# Substitutions in an antibody Fv against a DUF1952 domain

Target, a DUF1952 domain-containing protein from Chloroflexota: MFERIVRGIPLWLFREYIEQIGAEGKDDGWLHGEGWRARLTQIEDFEIGSLRVGQVRLEFEGEADSVAGAMAALEPKLMRGGG

Starting Fv: VH: QVQLLESGGKLVKPGGSLRLSCAASGFDLGTPRMIWIRQAPGKGLEWISYIGLKVGRKIYADSLMGRFTISRDNAKNSLYLQMNSLRTEDTAVYYCARLEFLPDEDYNIFYASIHWGQGTLVTVSS VL: DIVMTQSPLSLPVTPGEPASISCRSSQSFLDESTSSYLEWYLQKPGQSPQLLIYLITVRASGVPDRFSGSGSGTDFTLKISRVEAEDAGVYYCMQSNEPPFTFGGGTKVEIK

The two are predicted to dock like this:
């Protein structure tokens, strides 16, 4: 299992990025892709000066190569806002 | 240059149907986030529908009561709003818009950026 | 849907005087969904809305520093330190925390 805290991206948008790389939501609270699943959890805000910045905990589970592939596909979206 | 041009607005009787079109130019991807926003005469802005990237998650304002459907044709670079069971309260200028999320340069926090079309008038009247 | 409530609905202002516009959300952005996704738009007569403020407090490019935003929780404020004739129009707050994004009812600023 892999865990990461991501700042500055709202939960609903993060969900769209995970779906964009091949996941579907299921009734178990996870987004499921080929050989992997991800869970997004809104956690306490982070403060930058006077701004409050949203934080989302990202959890990945699954086969190691599949998780690595999903993370690689996700990374550009987290850096550029995805188009 | 990004441009959005709505068409199809006209006078329609209550209970009727109408399809609005929005032609996009100046951007080449067929999967951007798109929205419809309307403004009744002398009233405020109302965000009414959304279609997301690629597979196109669709979201509608509760006030529509399931009467409208958003769709797009990526080959034609066009967005559509199918409006059914029209009511006099649906009289408005309808804008299509492109929704982007951009990182703020100073904080790297994503924020919503909306590029608006020109609008098309729908009048629902007896 | 998150409801955004603006006040006042109409705000006549003498040129050079300050103006203040209030926006209240039906839900706290801090408690359920994180953050600072509150925008202010100005719609001048005959034009599409233009972005003034994003992230509650950050001025968009080209927006004069007489515009400022503040607030947290459910209560947000747009201030214009000295109103100019070009500031006339209808001001809207919008939340972009979660779709559907929702606008306040608008505040019409008129120059007297």
């Amino acid at each position: 299992m892999f865990e990461r805290i991501v700042r500055g991206i709202p939960l609903w948008l993060f969900r769209e990025y995970i779906e964009q790389i091949g996941a579907e939501g299921k009734d178990d609270g996870w987004l499921h892709g080929e050989g992997w699943r991800a869970r997004l959890t809104q956690i306490e805000d982070f403060e930058i000066g006077s701004l409050r910045v949203g934080q989302v905990r990202l959890e990945f589970e699954g086969e190691a190569d599949s998780v690595a592939g999903a993370m690689a596909a996700l990374e550009p979206k987290l850096m550029r806002g995805g188009g | 240059q990004v441009q959005l041009l709505e068409s199809g607005g006209k006078l329609v009787k209550p209970g009727g149907s109408l399809r609005l079109s929005c032609a996009a130019s100046g951007f080449d991807l067929g999967t951007p986030r798109m929205i419809w926003i309307r403004q009744a005469p002398g009233k405020g802005l109302e965000w009414i529908s959304y279609i997301g990237l690629k597979v196109g998650r669709k979201i509608y304002a509760d006030s529509l009561m399931g009467r409208f459907t958003i769709s797009r044709d990526n080959a034609k670079n066009s967005l559509y709003l199918q409006m059914n069971s029209l009511r006099t309260e649906d009289t408005a200028v309808y804008y299509c818009a492109r929704l982007e999320f951009l990182p703020d340069e100073d904080y790297n926090i994503f924020y919503a950026s909306i590029h608006w079309g020109q609008g098309t008038l729908v009048t629902v009247s007896s | 849907d998150i409801v955004m409530t603006q006040s006042p609905l109409s705000l006549p202002v003498t040129p050079g005087e300050p103006a203040s516009i209030s926006c209240r959300s039906s839900q706290s952005f801090l408690d359920e969904s994180t953050s600072s996704y509150l925008e202010w738009y100005l719609q001048k007569p005959g034009q599409s809305p233009q972005l003034l403020i994003y992230l509650i407090t950050v001025r968009a490019s080209g927006v004069p520093d007489r515009f400022s935003g503040s607030g947290s929780g459910t209560d947000f404020t747009l201030k214009i330190s000295r109103v100019e004739a070009e500031d006339a129009g209808v001001y809207y707050c919008m939340q972009s925390n979660e779709p559907p994004f929702t606008f306040g009812g608008g505040t019409k600023v008129e120059i007297k």

The site spans a helix bearing W12, L13, E16, Y17 and Q20, the G8–P10 loop before it, a strand at L51–V53, and the C-terminal stretch from K77 onward. Binder residues are labelled VH or VL and numbered sequentially along each chain, while unlabelled residues belong to the target. All structures and binding outcomes here come from computation, not measurement.

The starting design is the first running best, and substitutions carry forward only where stated.

## VH Y107I, VL S36V/T57S

VH Y107I with VL S36V/T57S is predicted to be harmless. In CDR-H3, VH I107 keeps the tyrosine's contact with L51 but loses I48. VL V36 rests against R52, where serine hydrogen-bonded to the backbone, and VL position 57 loses only a faint touch on L51. Neither the ring nor that hydrogen bond appears essential.

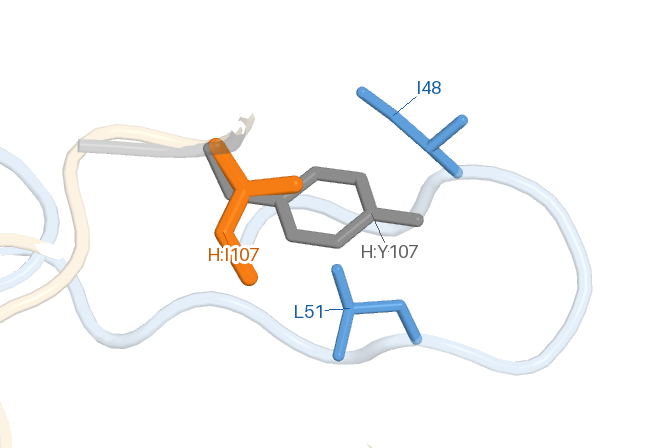
VH Y107I near I48 and L51, with the old side chain gray, the new one orange and target residues blue. Only one of the repeated predictions is pictured each time, with dashes for its possible hydrogen bonds; the text counts only contacts that most of the models share.

## VH Y50T/F101Y, VL T34I/S36D

With VH Y50T/F101Y and VL T34I/S36D, computed binding goes down, and no reliable complex emerges. VH Y50 had hydrogen-bonded to E16, which the shorter threonine may not reach. The variant also adds a hydroxyl beside W12 and L13 and alters the CDR-L1 residues facing R52 and G54, so the cause is unresolved.

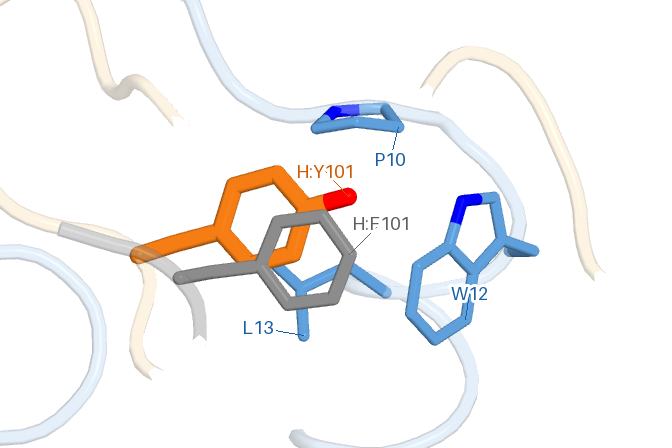
VH F101Y beside P10, W12 and L13.

## VH F101I, VL S35D/P99A

VH F101I with VL S35D/P99A is predicted to be harmful, leaving the binding geometry uncertain. VH F101 and VL P99 both lay against W12, so shrinking them together may leave its indole poorly covered. The new VL D35 adds a charge where serine grazed D45 and R52.

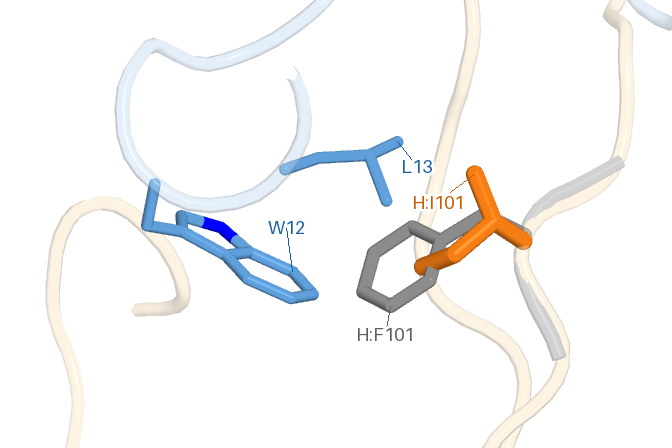
VH F101I beside W12 and L13.

## VH K54L/Y107T, VL T34S/S35G

Predicted binding is essentially unchanged for VH K54L/Y107T with VL T34S/S35G. Packing is lost between VH position 54 and Q20 and between VL position 34 and G54, and VH T107 only brushes L51. A new backbone hydrogen bond from VL G35 to D45 may compensate, as may VH F110 meeting Y17.

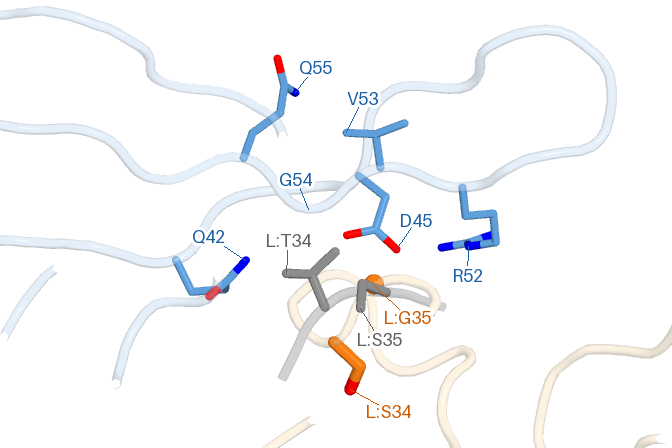
VL T34S/S35G with Q42, D45 and R52–Q55.

## VH L53I, VL P99I/F101W

VH L53I with VL P99I/F101W gives weaker predicted binding and no dependable placement. VH L53 had touched Q20 and G83, and both CDR-L3 residues had touched W12. Enlarging two neighbours of that tryptophan might crowd it, although hydrophobic character is preserved.

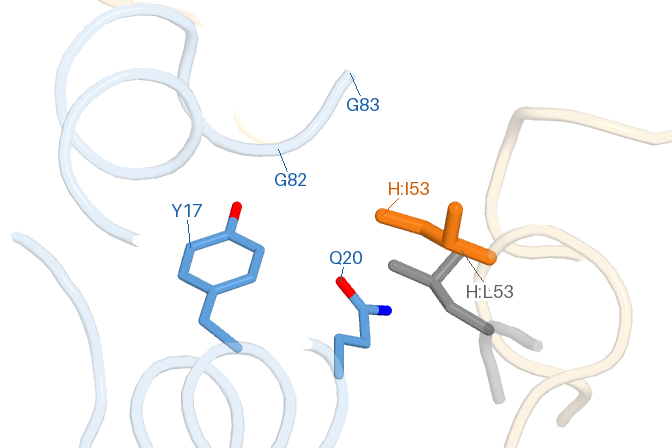
VH L53I among Y17, Q20, G82 and G83.

## VH Y107P, VL T34G/P99L

For VH Y107P with VL T34G/P99L, computed binding falls and the Fv cannot be placed with confidence. The original residues contacted I48 and L51, G54, and W12, respectively. Proline restricts a backbone and glycine loosens it, so altered loop shapes are one possible cause.

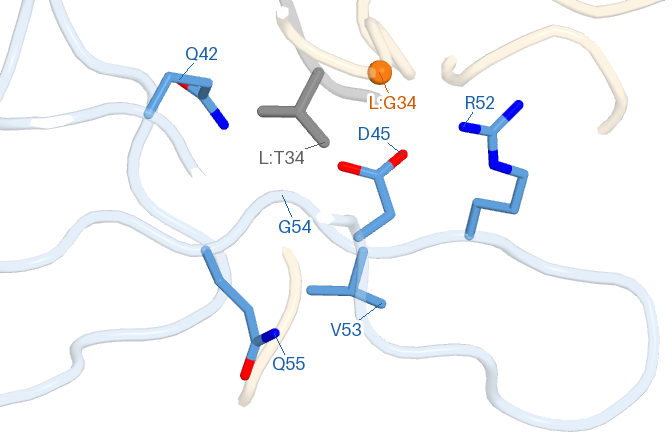
VL T34G near Q42, D45 and R52–Q55.

## VH R33K/L53M/Y107W/F110W

VH R33K/L53M/Y107W/F110W is predicted to be harmful, with no trustworthy model of the complex. Lysine retains the charge that paired VH R33 with E16 but changes its geometry, and methionine alters the residue facing Q20. The two tryptophans may be too bulky, particularly where VH F110 sat among I9, L78, R80 and G81.

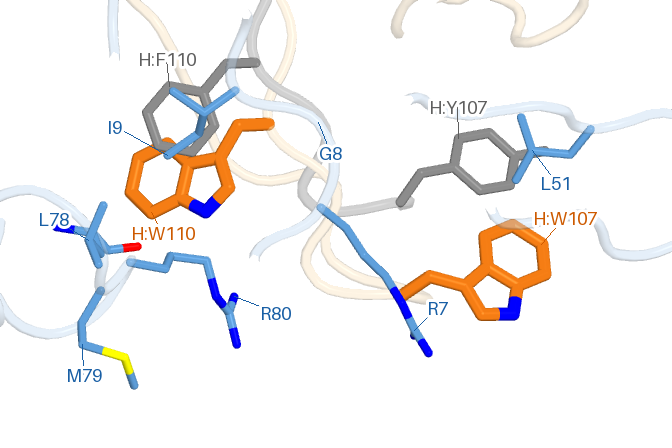
VH Y107W/F110W with R7–I9, L51 and L78–R80.

## VH F101I/F110Q, VL Y37W/P99L

VH F101I/F110Q with VL Y37W/P99L is predicted to be helpful and becomes the running best. VH Q110 still lies against I9 and G81, and it hydrogen-bonds to Y17 and the backbones of K77 and L78. Its amide can satisfy polar groups that a phenyl ring cannot.

VL W37 keeps the bond to the G8 backbone and extends its packing from P10 to L13. VH I101 holds L13 but releases W12, which VL L99 still covers, and the backbone bond to W12 shifts from VL N97 to VL S96. No single substitution can take the credit, but VH F101I and VL P99L evidently work here despite appearing in earlier losses.

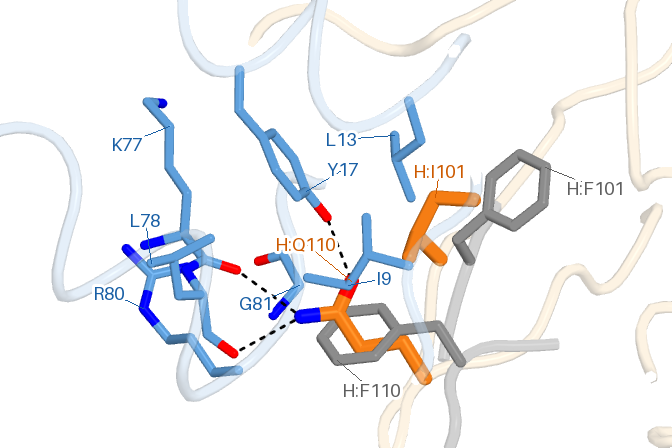
VH F101I/F110Q among I9, L13, Y17, K77, L78, R80 and G81.

## VH I109V

VH I109V alone leaves computed binding about level. The shorter side chain gives up packing on G8 and only skims I48, L51 and V53, while VH R33 gains contact with W12. The extra carbon of isoleucine seems dispensable.

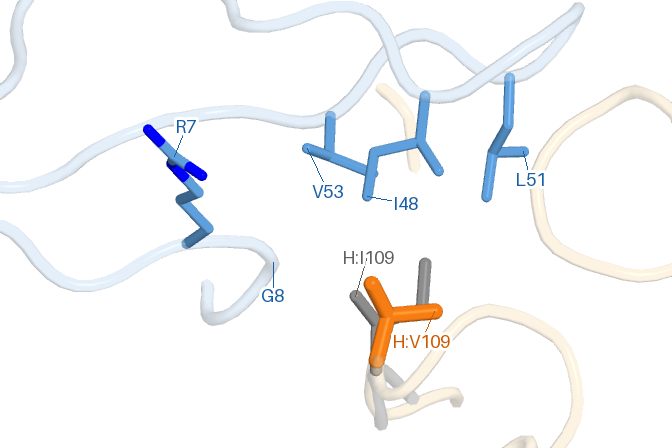
VH I109V near R7, G8, I48, L51 and V53.

## VH V55T/P103K/I109V

Computed binding goes up with VH V55T/P103K/I109V, and all three carry forward. VH K103 hydrogen-bonds to the M79 backbone, where proline scarcely reached R80. VH V109 sits against G8 and V53, and VH position 55 stays clear of the target. W12 gains contacts from VH R33, VH L99 and VH I101, while VH L53 leaves Q20 and VL W37 leaves L13.

Since VH I109V alone was neutral, the lysine is a plausible contributor, though it is not isolated.

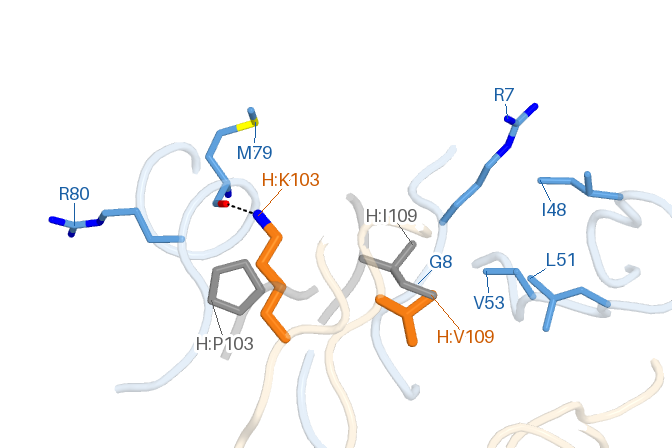
VH P103K/I109V with R7, G8, I48, L51, V53, M79 and R80.

## VH R57G, VL S36D/L55A

Predicted binding is much weaker for VH R57G with VL S36D/L55A, and no convincing complex forms. In the running best, VH R57 lies near the like-charged R15 but forms a salt bridge with E16, which glycine cannot do. VL L55A trims a contact with L51, and VL S36D places a carboxylate where serine bonded to the G54 backbone. Any of these could matter.

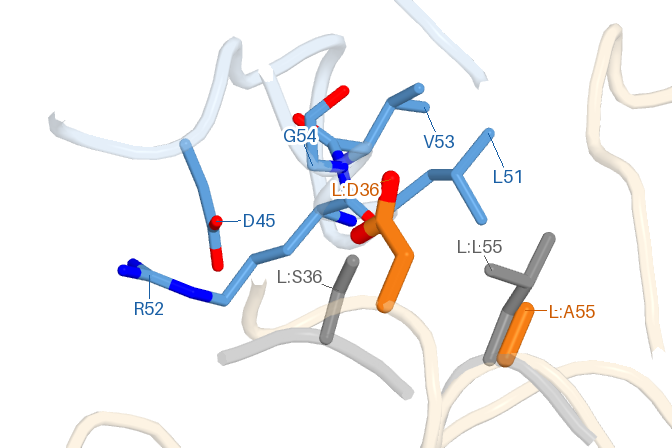
VL S36D/L55A overlaid on the earlier design's pose, with D45 and L51–G54.

## VL S35N

VL S35N is predicted to be harmless and is not retained. Serine only grazed D45, and asparagine makes no lasting contact, consistent with a peripheral CDR-L1 position.

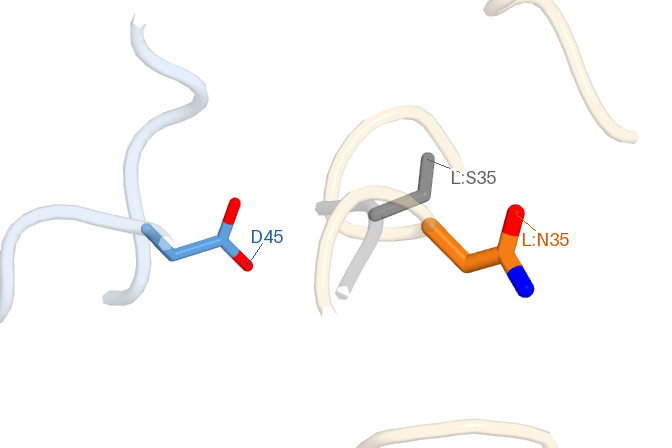
VL S35N near D45.

## VH R57I, VL S35R/N97P

Computed binding drops sharply with VH R57I and VL S35R/N97P, and the docking is unreliable. The salt bridge from VH R57 to E16 is again impossible. Proline also lacks a backbone NH and may disturb the main-chain bond that VL N97 makes with W12 in the running best. Whatever VL R35 might gain near D45 does not rescue the variant.

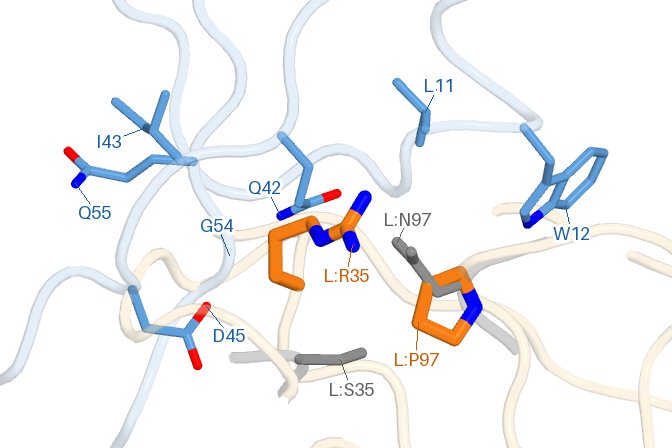
VL S35R/N97P overlaid on the earlier design's pose, with L11, W12, Q42, I43, D45, G54 and Q55.

## VH Q110I

VH Q110I is predicted to be harmful. Isoleucine keeps the main-chain bond with G8 and packs against I9, L13 and G81, but the hydrogen bonds to Y17, K77 and L78 disappear. VH K103 also loses M79. This single substitution suggests that the pocket rewards glutamine's polar tip more than added hydrophobic surface.

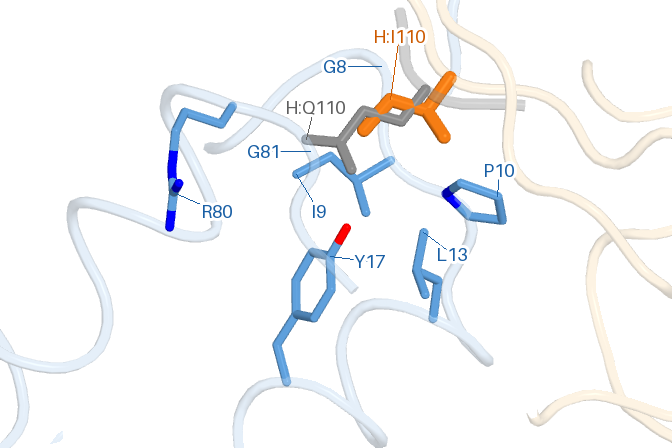
VH Q110I among G8–P10, L13, Y17, R80 and G81.

## VH Y107I

On its own, VH Y107I gives stronger predicted binding and joins the running best. Both side chains contact L51, while elsewhere VH L53 regains Q20 and VL W37 loses G54. A compact aliphatic group may suit the leucine better, but the contacts do not clearly explain the gain. Its earlier neutral result came with different partners and a different background.

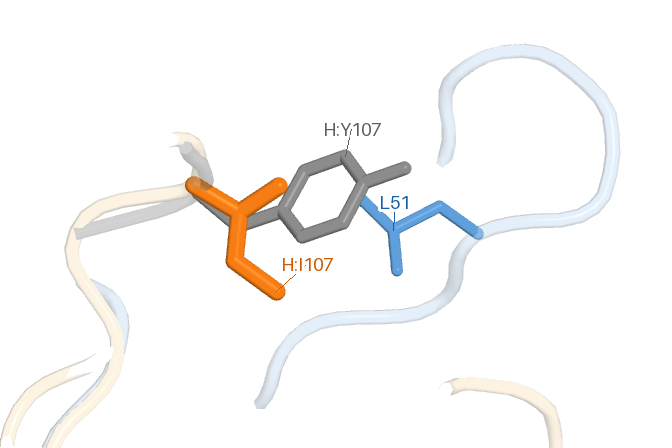
VH Y107I beside L51.

## VH R33N/L99V/I101T, VL F29Y

Computed binding goes down for VH R33N/L99V/I101T with VL F29Y. VH N33 loses the E16 salt bridge and hardly reaches W12. VH T101 also leaves W12 but keeps L13, and VH V99 stays on the tryptophan. New backbone bonds from VH T101 to G82 and G83, and contact between VL Y29 and Q42, apparently cannot offset the losses on the helix.

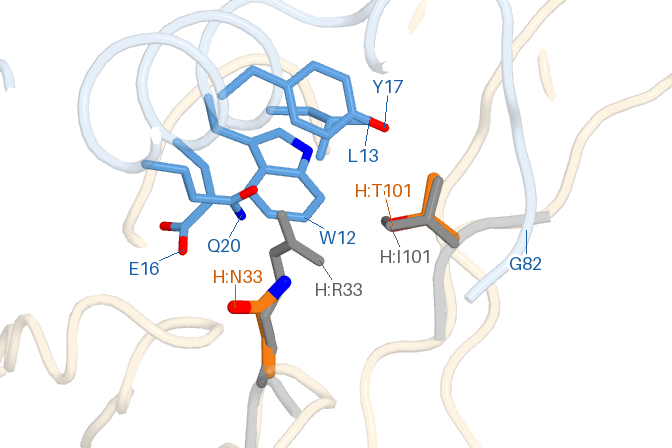
VH R33N/I101T with W12, L13, E16, Y17, Q20 and G82.

## VL N97L

Predicted binding is weaker with VL N97L. Asparagine only brushes W12 in the running best, whereas leucine packs against L11 and Q42 and forms a main-chain bond with W12. VH L53 loses Q20, but otherwise the added contacts offer little explanation for the decline.

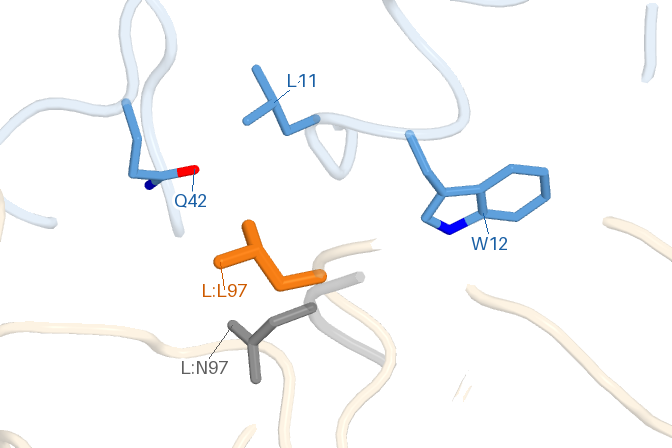
VL N97L near L11, W12 and Q42.

## VH Y50I/R57Y, VL N97Y

VH Y50I/R57Y with VL N97Y is predicted to be harmful. VH I50 loses the hydrogen bond to E16, although VH Y57 supplies another and removes the positive charge near R15. VL Y97 makes only glancing contact with W12 and Q42, and VH L99 slips off W12. The relocated tyrosine may be an imperfect replacement, but the effects cannot be separated.

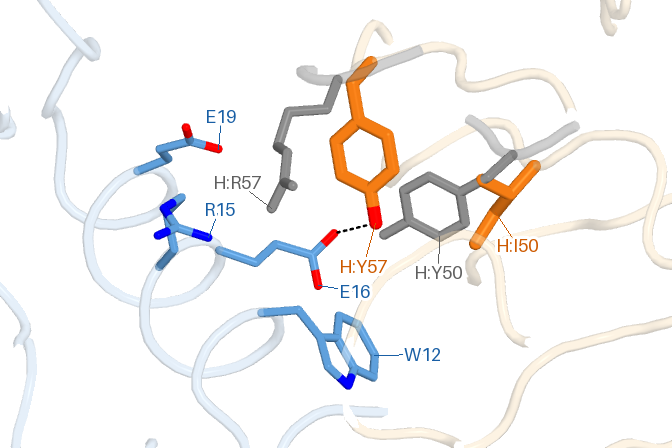
VH Y50I/R57Y with W12, R15, E16 and E19.

## What the target wants from a binder

The overall best carries VH V55T/F101I/P103K/Y107I/I109V/F110Q and VL Y37W/P99L. It has a confidently modelled interface and far stronger predicted binding than the start.

Final Fv: VH: QVQLLESGGKLVKPGGSLRLSCAASGFDLGTPRMIWIRQAPGKGLEWISYIGLKTGRKIYADSLMGRFTISRDNAKNSLYLQMNSLRTEDTAVYYCARLEILKDEDINVQYASIHWGQGTLVTVSS VL: DIVMTQSPLSLPVTPGEPASISCRSSQSFLDESTSSWLEWYLQKPGQSPQLLIYLITVRASGVPDRFSGSGSGTDFTLKISRVEAEDAGVYYCMQSNELPFTFGGGTKVEIK

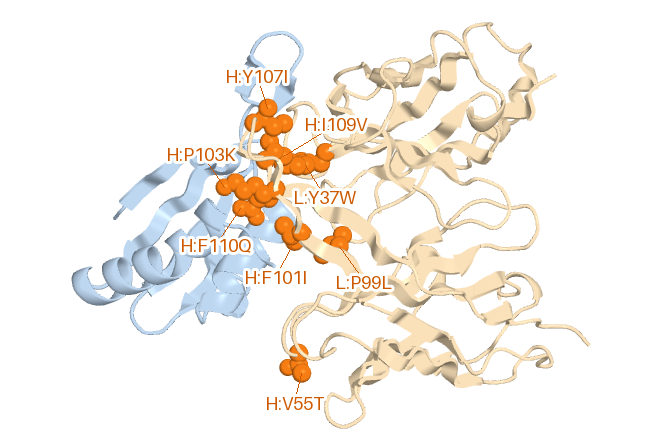
The final complex, with the target pale blue, the binder pale orange and side chains that differ from the start as orange spheres.

The predictions favor a largely hydrophobic surround for W12, supplied by VH L99, VH I101, VL L99 and VL F101, with VH R33 alongside and a backbone bond from VL S96. At E16 they favor charged and polar partners, namely VH R33 and VH Y50. VH R57 also seems worth keeping despite nearby R15, since every variant replacing it fares worse, though always with other substitutions.

The best-supported side-chain choices are glutamine over isoleucine at VH position 110, bonding to Y17 and the K77–L78 backbone, and isoleucine over tyrosine at VH position 107, against L51. VH K103 reaches the M79 backbone, while VH V109 and the aromatic VL W37 cover the G8–P10 loop. VL position 35 tolerates a small polar exchange.

The predictions argue against removing the amide of VH Q110 or putting leucine at VL position 97, even though the latter adds contacts. With less certainty, they also discourage stripping partners from W12 and E16, aspartate at VL position 36, and proline at VH position 107 or VL position 97.